Nanobody design against a bacterial ribonuclease HI family protein

Target, a ribonuclease HI family protein: MRVLKIYLDGASSGNPGEAGYGFLIKDEKDNILAGKSGYIGRTTCNVAEYTALILALQEARKFNPDLVEIYTDSQLIVEQISGRYKVNSRSLKALHQKALSLLSDFTSFTVKRIPRSQNKEADKLATSAIKGHRKKVKGEVRDDPHKRR

Starting nanobody, numbered sequentially along the chain: QVQLVESGGGLVQAGGSLRLSCAASGRTFSIYAMGWFRQAQGKEREFVATIRLSGDITYYTNSVKGRFTISRDDATNTVYLQMNSLKPEDTAIYYCAARRPGIIIFSKRPSEYDYWGQGTQVTVSS

The two are predicted to dock like this:
Amino acid sequence: MRVLKIYLDGASSGNPGEAGYGFLIKDEKDNILAGKSGYIGRTTCNVAEYTALILALQEARKFNPDLVEIYTDSQLIVEQISGRYKVNSRSLKALHQKALSLLSDFTSFTVKRIPRSQNKEADKLATSAIKGHRKKVKGEVRDDPHKRR
Amino acid sequence: QVQLVESGGGLVQAGGSLRLSCAASGRTFSIYAMGWFRQAQGKEREFVATIRLSGDITYYTNSVKGRFTISRDDATNTVYLQMNSLKPEDTAIYYCAARRPGIIIFSKRPSEYDYWGQGTQVTVSS
């Protein structure tokens, strides 16, 4: 039985604001199997969280797991994916349907909310993607003259 | 405890339709994830469809997607499977199943389901 643990986070600097995603995929012994982050654009926190989920599921599929355990600090995602909350937002309906379609390809899955303090790695990936985008936009090159500090 | 009774099976020509019903009795029906499985002669029991508590969240095996529709009526404690555009490959015993609330949100595995009906035969002739 192959179990994957997915830790994911979406971050936005406003609602809407500059947004990024991050996720880690671990095996049952907590070895990191994959990790990814990226800049999304300007969007809401909830859209960023769903984007992180969708991209993590696409990556997790490559491992052909028997059980996917999803961990997030987003209560909205947990409740909507588990079926306890309806999805009434037009912007989230399409993302929710995409996530469910991807989840239906797995044999089994769980989704659980965890405190942000237990999701620091995914949070760092998401926020670092925003910071990396900001450096590109400012035109800052890796070779500034202040290598000193 | 939950008791499940299927009905609505029978013989139908290819391209036809059937509606299966699963009447549930016992504890609060609305807290269980409900689903349909099928078993063709000589094969393992396989997942067909499941429906979540809200009724908006459904999952289907690929071979029935777009042809079968699962629904639930909490007022009558009944789960339905509307089967359209039936094919000979859909011939099987169809089982209603219920899974207790727990940490697993969704599973295609028969072993994750706690309660089973006796099954109803569906035969699709070519």

All structures and changes in binding below came from computation, not from measurement.

Trial 1. The binder mutation p.Ser107Thr, in CDR3, outperformed the starting design in silico and was carried forward. Threonine kept serine's hydroxyl and its hydrogen bond to target Ser108. Elsewhere, binder Arg52 gained a hydrogen bond to the backbone of target Ser82, and binder Lys65 one to target Ser104. The branched side chain may have steadied the loop.

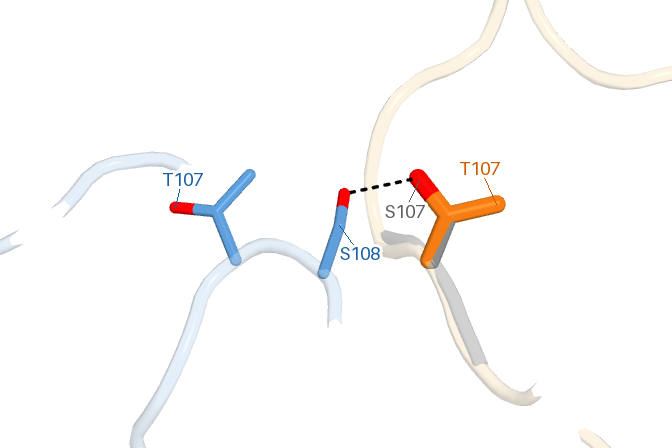
Binder p.Ser107Thr beside target Thr107 and Ser108, with the old side chain gray, the new one orange and target residues blue. Each close-up shows one of several predicted models, with close polar atoms joined by dashes; only those that persist from model to model count as bonds in the text.

Trial 2. With p.Arg52Tyr in CDR2 and p.Ile104Glu in CDR3, the nanobody was predicted to bind far worse than the best design so far. Binder Arg52 had bonded to the target Ser82 backbone, while Ile104 had only brushed target Ser108, Phe109 and Thr110. The variant could not be placed reliably, and either the new ring or the new charge might have been responsible.

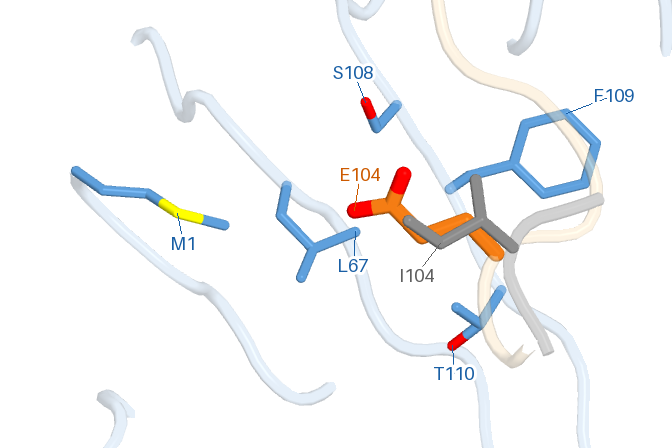
Binder p.Ile104Glu near target Leu67, Ser108, Phe109 and Thr110.

Trial 3. Combining p.Tyr59Leu in CDR2 with p.Phe106Pro in CDR3 was predicted to be severely damaging. Both binder rings had rested against target Phe109, with Tyr59 also reaching target Ser104 and Phe106 making a main-chain hydrogen bond to Phe109. No dependable complex emerged. Proline lacks an amide hydrogen and restricts the backbone, but losing either ring could also have mattered.

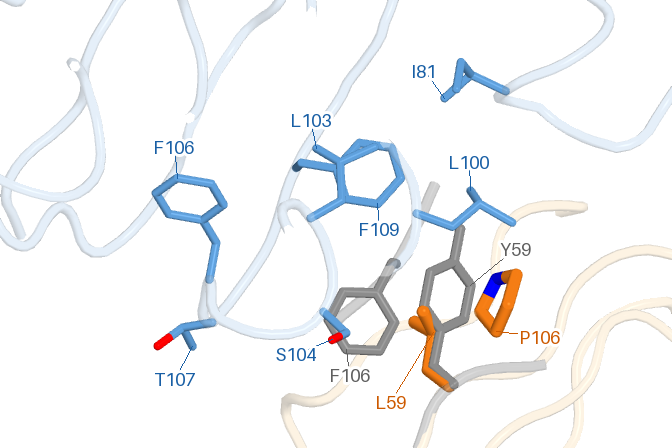
Binder p.Tyr59Leu and p.Phe106Pro, overlaid on the earlier pose, near target Leu100, Ser104 and Phe109.

Trial 4. The CDR2 mutation p.Ile57Leu was predicted to be tolerated, leaving the outcome about level, and was not kept. Like isoleucine, leucine lay against target Gly83 and Leu100, and it also reached Ser82. Binder Asn62 gained a hydrogen bond to target Asp105, while binder Arg52 lost its bond to target Ser82. Either aliphatic shape seemed to suit this patch.

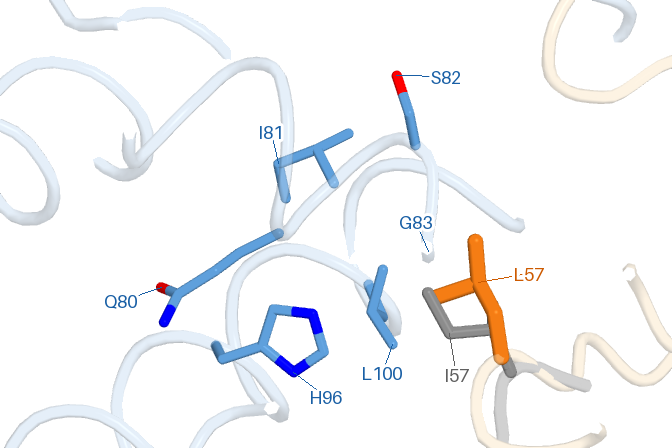
Binder p.Ile57Leu beside target Ser82, Gly83 and Leu100.

Trial 5. On its own, p.Phe106Gly made the nanobody much less likely to bind, by the model, and its position on the target became uncertain. Glycine can still form main-chain hydrogen bonds, but it has no ring to set against target Phe109 and makes a loop more flexible. The binder's phenylalanine probably provided both nonpolar contact and local order.

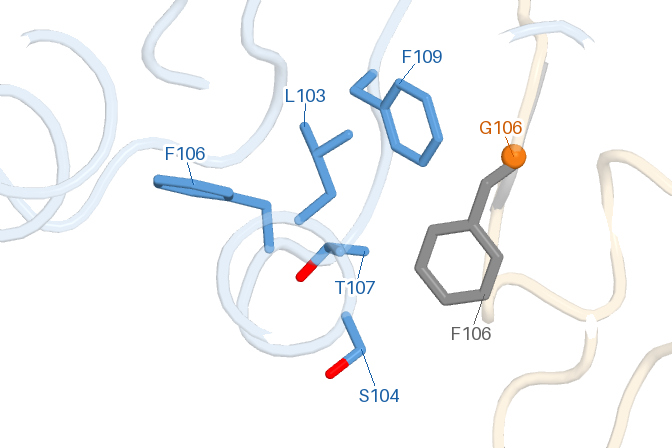
Binder p.Phe106Gly near target Leu103, Ser104 and Phe109.

Trial 6. The CDR3 pair p.Ile103Asp and p.Ile104Leu was predicted to be advantageous, and both were carried forward. Binder Ile103 had leaned on target Thr110, whereas aspartate met target Lys112 in a salt bridge. Binder Leu104 remained peripheral, grazing the same target residues as isoleucine, plus Leu67. The charge pairing was a plausible source of the gain, although neither mutation was tested alone.

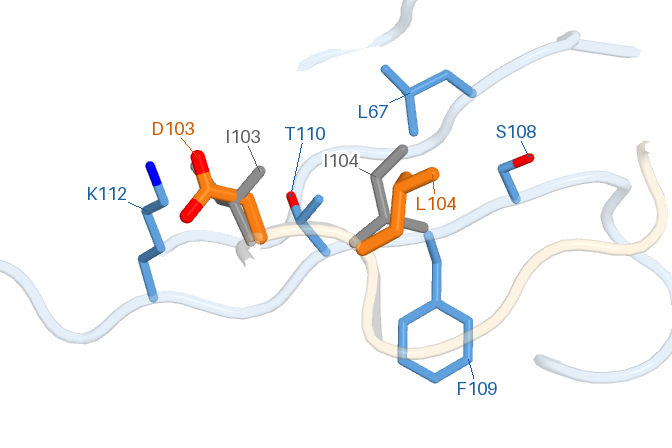
Binder p.Ile103Asp and p.Ile104Leu beside target Leu67, Thr110 and Lys112.

Trial 7. A variant carrying p.Leu104Phe and p.Arg109Tyr, both in CDR3, greatly underperformed the best design so far in silico. Binder Arg109 had formed a salt bridge with target Asp66 and lain against target Thr107. Neutral tyrosine could not replace that charge pairing, and phenylalanine added bulk at position 104. Without a trustworthy pose, the two effects could not be separated.

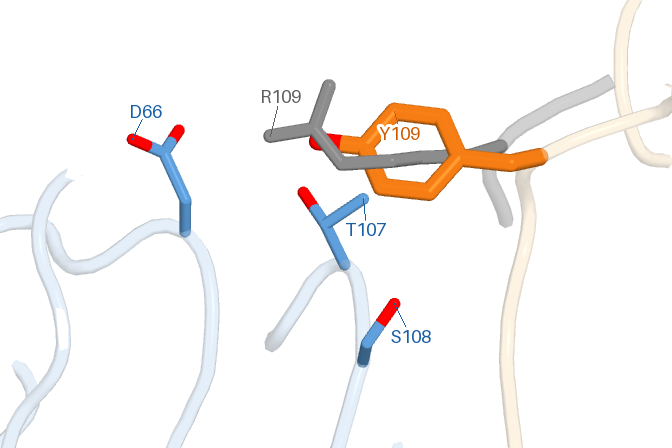
Binder p.Arg109Tyr near target Asp66, Thr107 and Ser108.

Trial 8. Together, p.Arg52Met and p.Phe106Gly were predicted to weaken binding greatly. Binder Met52, with no side-chain hydrogen-bond donor, lost arginine's link to target Ser82. Binder Gly106 kept the main-chain bond to target Phe109 but gave up the ring's contacts with Ser104 and Phe109. Glycine alone had been very costly in trial 5, so this result said little about methionine.

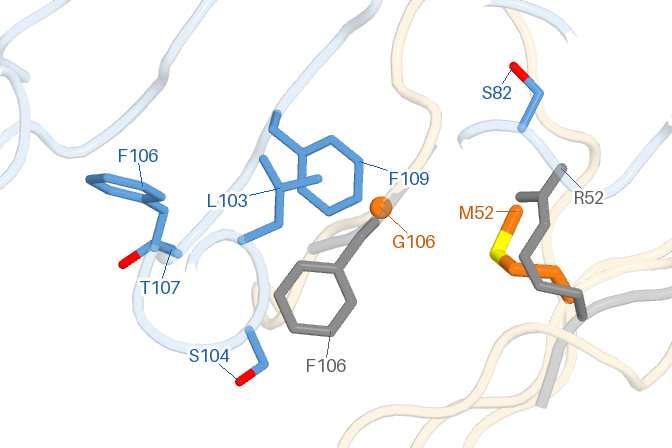
Binder p.Arg52Met and p.Phe106Gly near target Ser82, Ser104 and Phe109.

Trial 9. The CDR3 mutations p.Thr107Gln and p.Arg109Pro left the nanobody far less likely to bind, by the model. Binder Thr107 had nestled against target Ser108 and hydrogen-bonded to it, and binder Arg109 had paired with target Asp66. No convincing arrangement was found for the variant. Glutamine may have been too long, while proline removed the charge and could have distorted the loop.

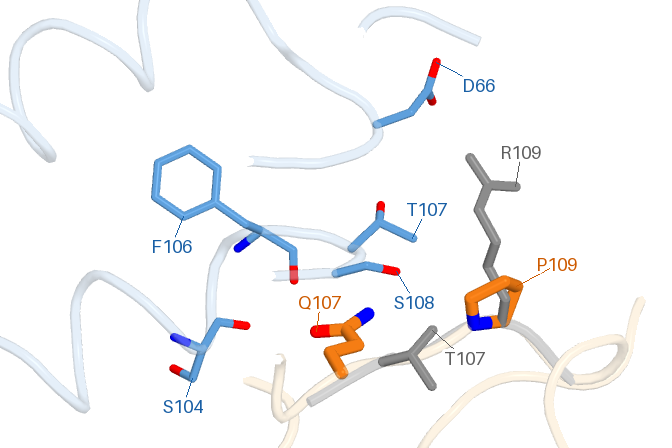
Binder p.Thr107Gln and p.Arg109Pro, overlaid on the earlier pose, near target Asp66, Thr107 and Ser108.

Trial 10. Introducing p.Asp103Ser with p.Phe106Trp was predicted to be highly damaging. Binder Ser103 lost the salt bridge to target Lys112 and only skimmed target Phe109 and Thr110. Binder Trp106 kept phenylalanine's contacts, reached target Ser108 and added hydrogen bonds to the backbone of target Phe106 and Thr107. Extra contacts thus did not ensure a better prediction; the lost charge or the larger ring may have outweighed them.

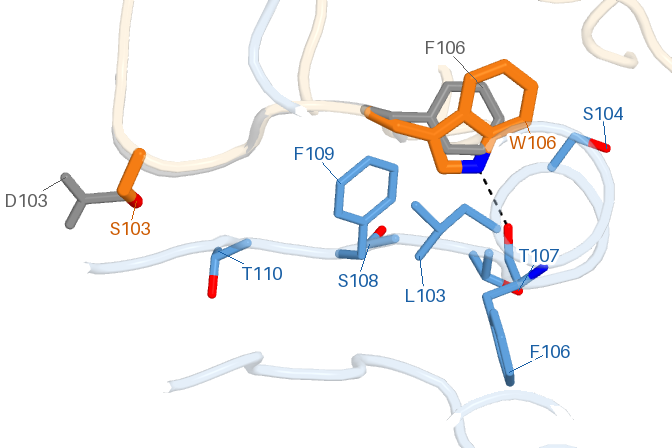
Binder p.Asp103Ser and p.Phe106Trp near target Phe106, Thr107, Phe109 and Thr110.

Trial 11. With p.Tyr32Phe in CDR1 and p.Asp56Gly in CDR2, the nanobody was predicted to bind better, and this became the best design so far. Binder position 32 made no lasting target contact before or after, and glycine gave up Asp56's faint contact with target Lys86. Binder Arg52 now sat near target Arg84, a pairing of like charges. These contacts did not explain the gain.

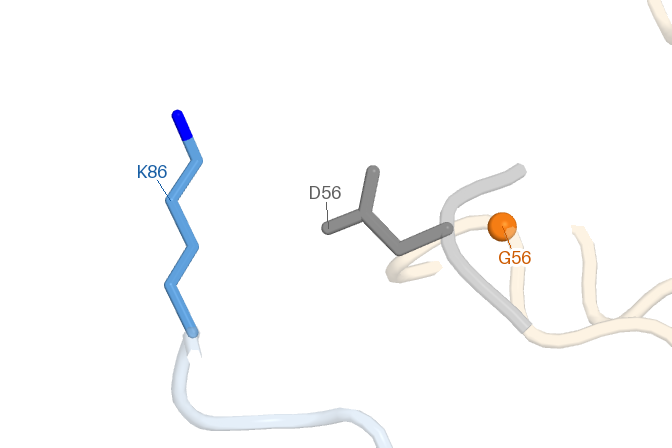
Binder p.Asp56Gly near target Lys86.

Trial 12. The neighbouring CDR3 mutations p.Ile105Tyr and p.Phe106Ile underperformed by a wide margin in silico. Binder Ile105 had fitted against target Ser82, Phe109, Thr110 and Val111, and both binder positions had made main-chain hydrogen bonds with Phe109. The variant had no reliable placement. Reversing the aliphatic and aromatic order may have spoiled the fit along this target strand.

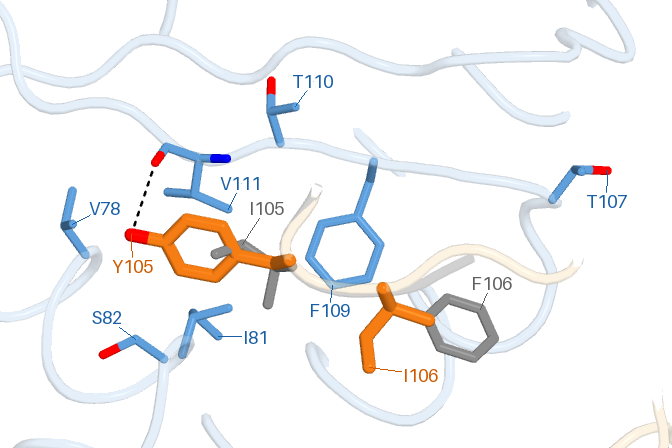
Binder p.Ile105Tyr and p.Phe106Ile near target Ser82, Phe109, Thr110 and Val111.

Trial 13. The single mutation p.Leu104Gln was predicted to make binding much worse. Whereas leucine had made only glancing contacts, glutamine settled against target Thr110, and binder Ile105 lost its own contact with that residue. The polar side chain may have disturbed its neighbour. Since the glutamate and phenylalanine variants had also fared badly, albeit with second mutations, position 104 appeared to prefer a branched aliphatic residue.

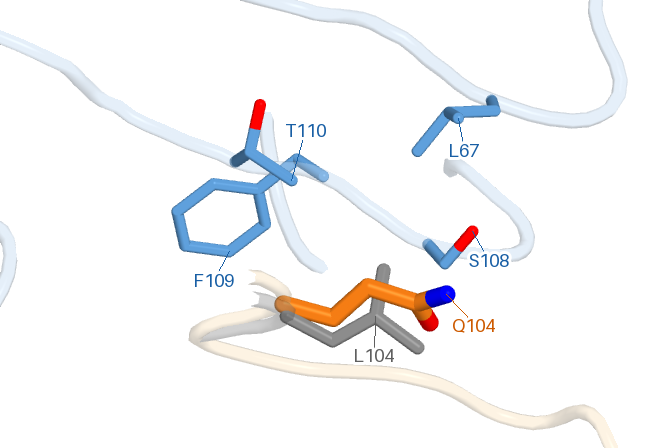
Binder p.Leu104Gln beside target Leu67, Ser108, Phe109 and Thr110.

Trial 14. Pairing p.Tyr59Arg with p.Phe106Tyr made binding far less likely, by the model. Binder Tyr59 had covered target Leu100, Ser104 and Phe109, and binder Phe106 had shared the last two. The variant's pose was unresolved. Placing a charge and a hydroxyl on this largely nonpolar patch may have been costly, since both groups are hard to bury without partners.

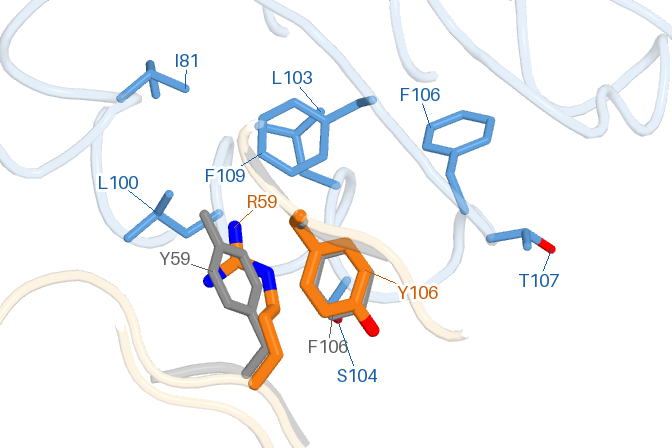
Binder p.Tyr59Arg and p.Phe106Tyr near target Leu100, Ser104 and Phe109.

Trial 15. The variant with p.Phe29Asp in CDR1 and p.Arg52Gln in CDR2 outperformed the best design so far in silico, and both mutations were kept. Neither residue at binder position 29 engaged the target steadily. Binder Gln52 preserved the hydrogen bond to the target Ser82 backbone without placing a positive charge near target Arg84. Relief of that repulsion may have helped, though a contribution from Asp29 could not be excluded.

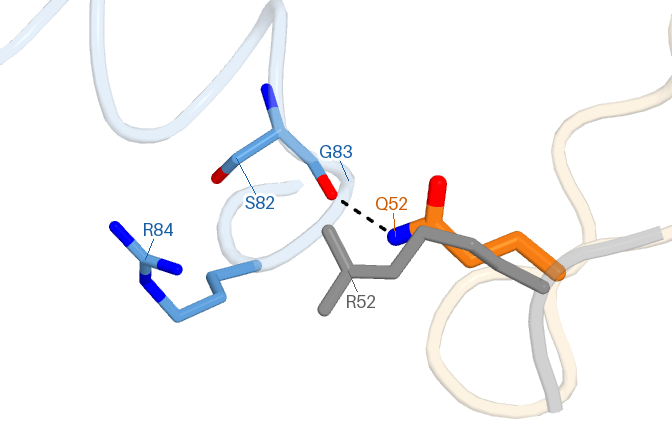
Binder p.Arg52Gln beside target Ser82, Gly83 and Arg84.

The design from trial 15 was the best overall, with a confidently modelled interface and far better predicted binding than the start. It carried p.Phe29Asp, p.Tyr32Phe, p.Arg52Gln, p.Asp56Gly, p.Ile103Asp, p.Ile104Leu and p.Ser107Thr.

Final nanobody: QVQLVESGGGLVQAGGSLRLSCAASGRTDSIFAMGWFRQAQGKEREFVATIQLSGGITYYTNSVKGRFTISRDDATNTVYLQMNSLKPEDTAIYYCAARRPGDLIFTKRPSEYDYWGQGTQVTVSS

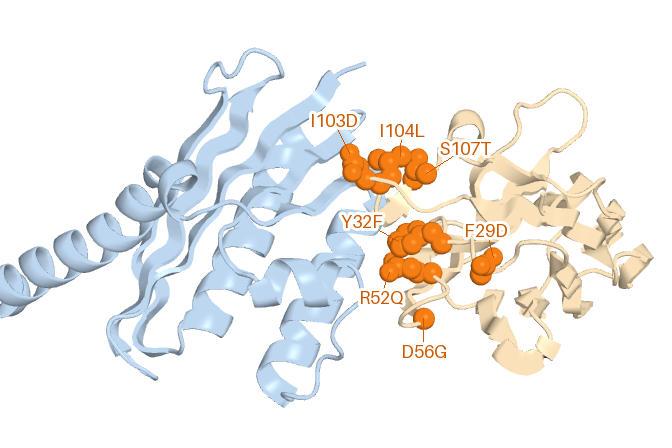
The final complex, with the target pale blue, the binder pale orange and side chains that differ from the start as orange spheres.

The predictions favored a CDR3 laid along the target strand from Ser108 to Lys112. At its centre, binder Ile105 and Phe106 supplied an aliphatic side chain, a phenyl ring and main-chain hydrogen bonds to target Phe109. Around them, the preferred binder had a branched aliphatic residue at 104, a small hydroxyl-bearing threonine at 107, and Lys108 bonding to the backbone of target Ser104 and Thr107. Complementary charges flanked this stretch: binder Asp103 for target Lys112, and binder Arg109 for target Asp66.

Outside CDR3, the predictions favored a neutral hydrogen-bond donor such as glutamine at binder position 52, isoleucine or leucine at 57 against target Leu100, and Tyr59 against target Ser104 and Phe109, with framework Lys65 also bonding to that serine. They argued most directly against glycine at binder position 106 and glutamine at 104. Other replacements of Phe106, changes to Tyr59 or Ile105, and loss of either salt bridge also looked best avoided, although that evidence came only from paired mutations.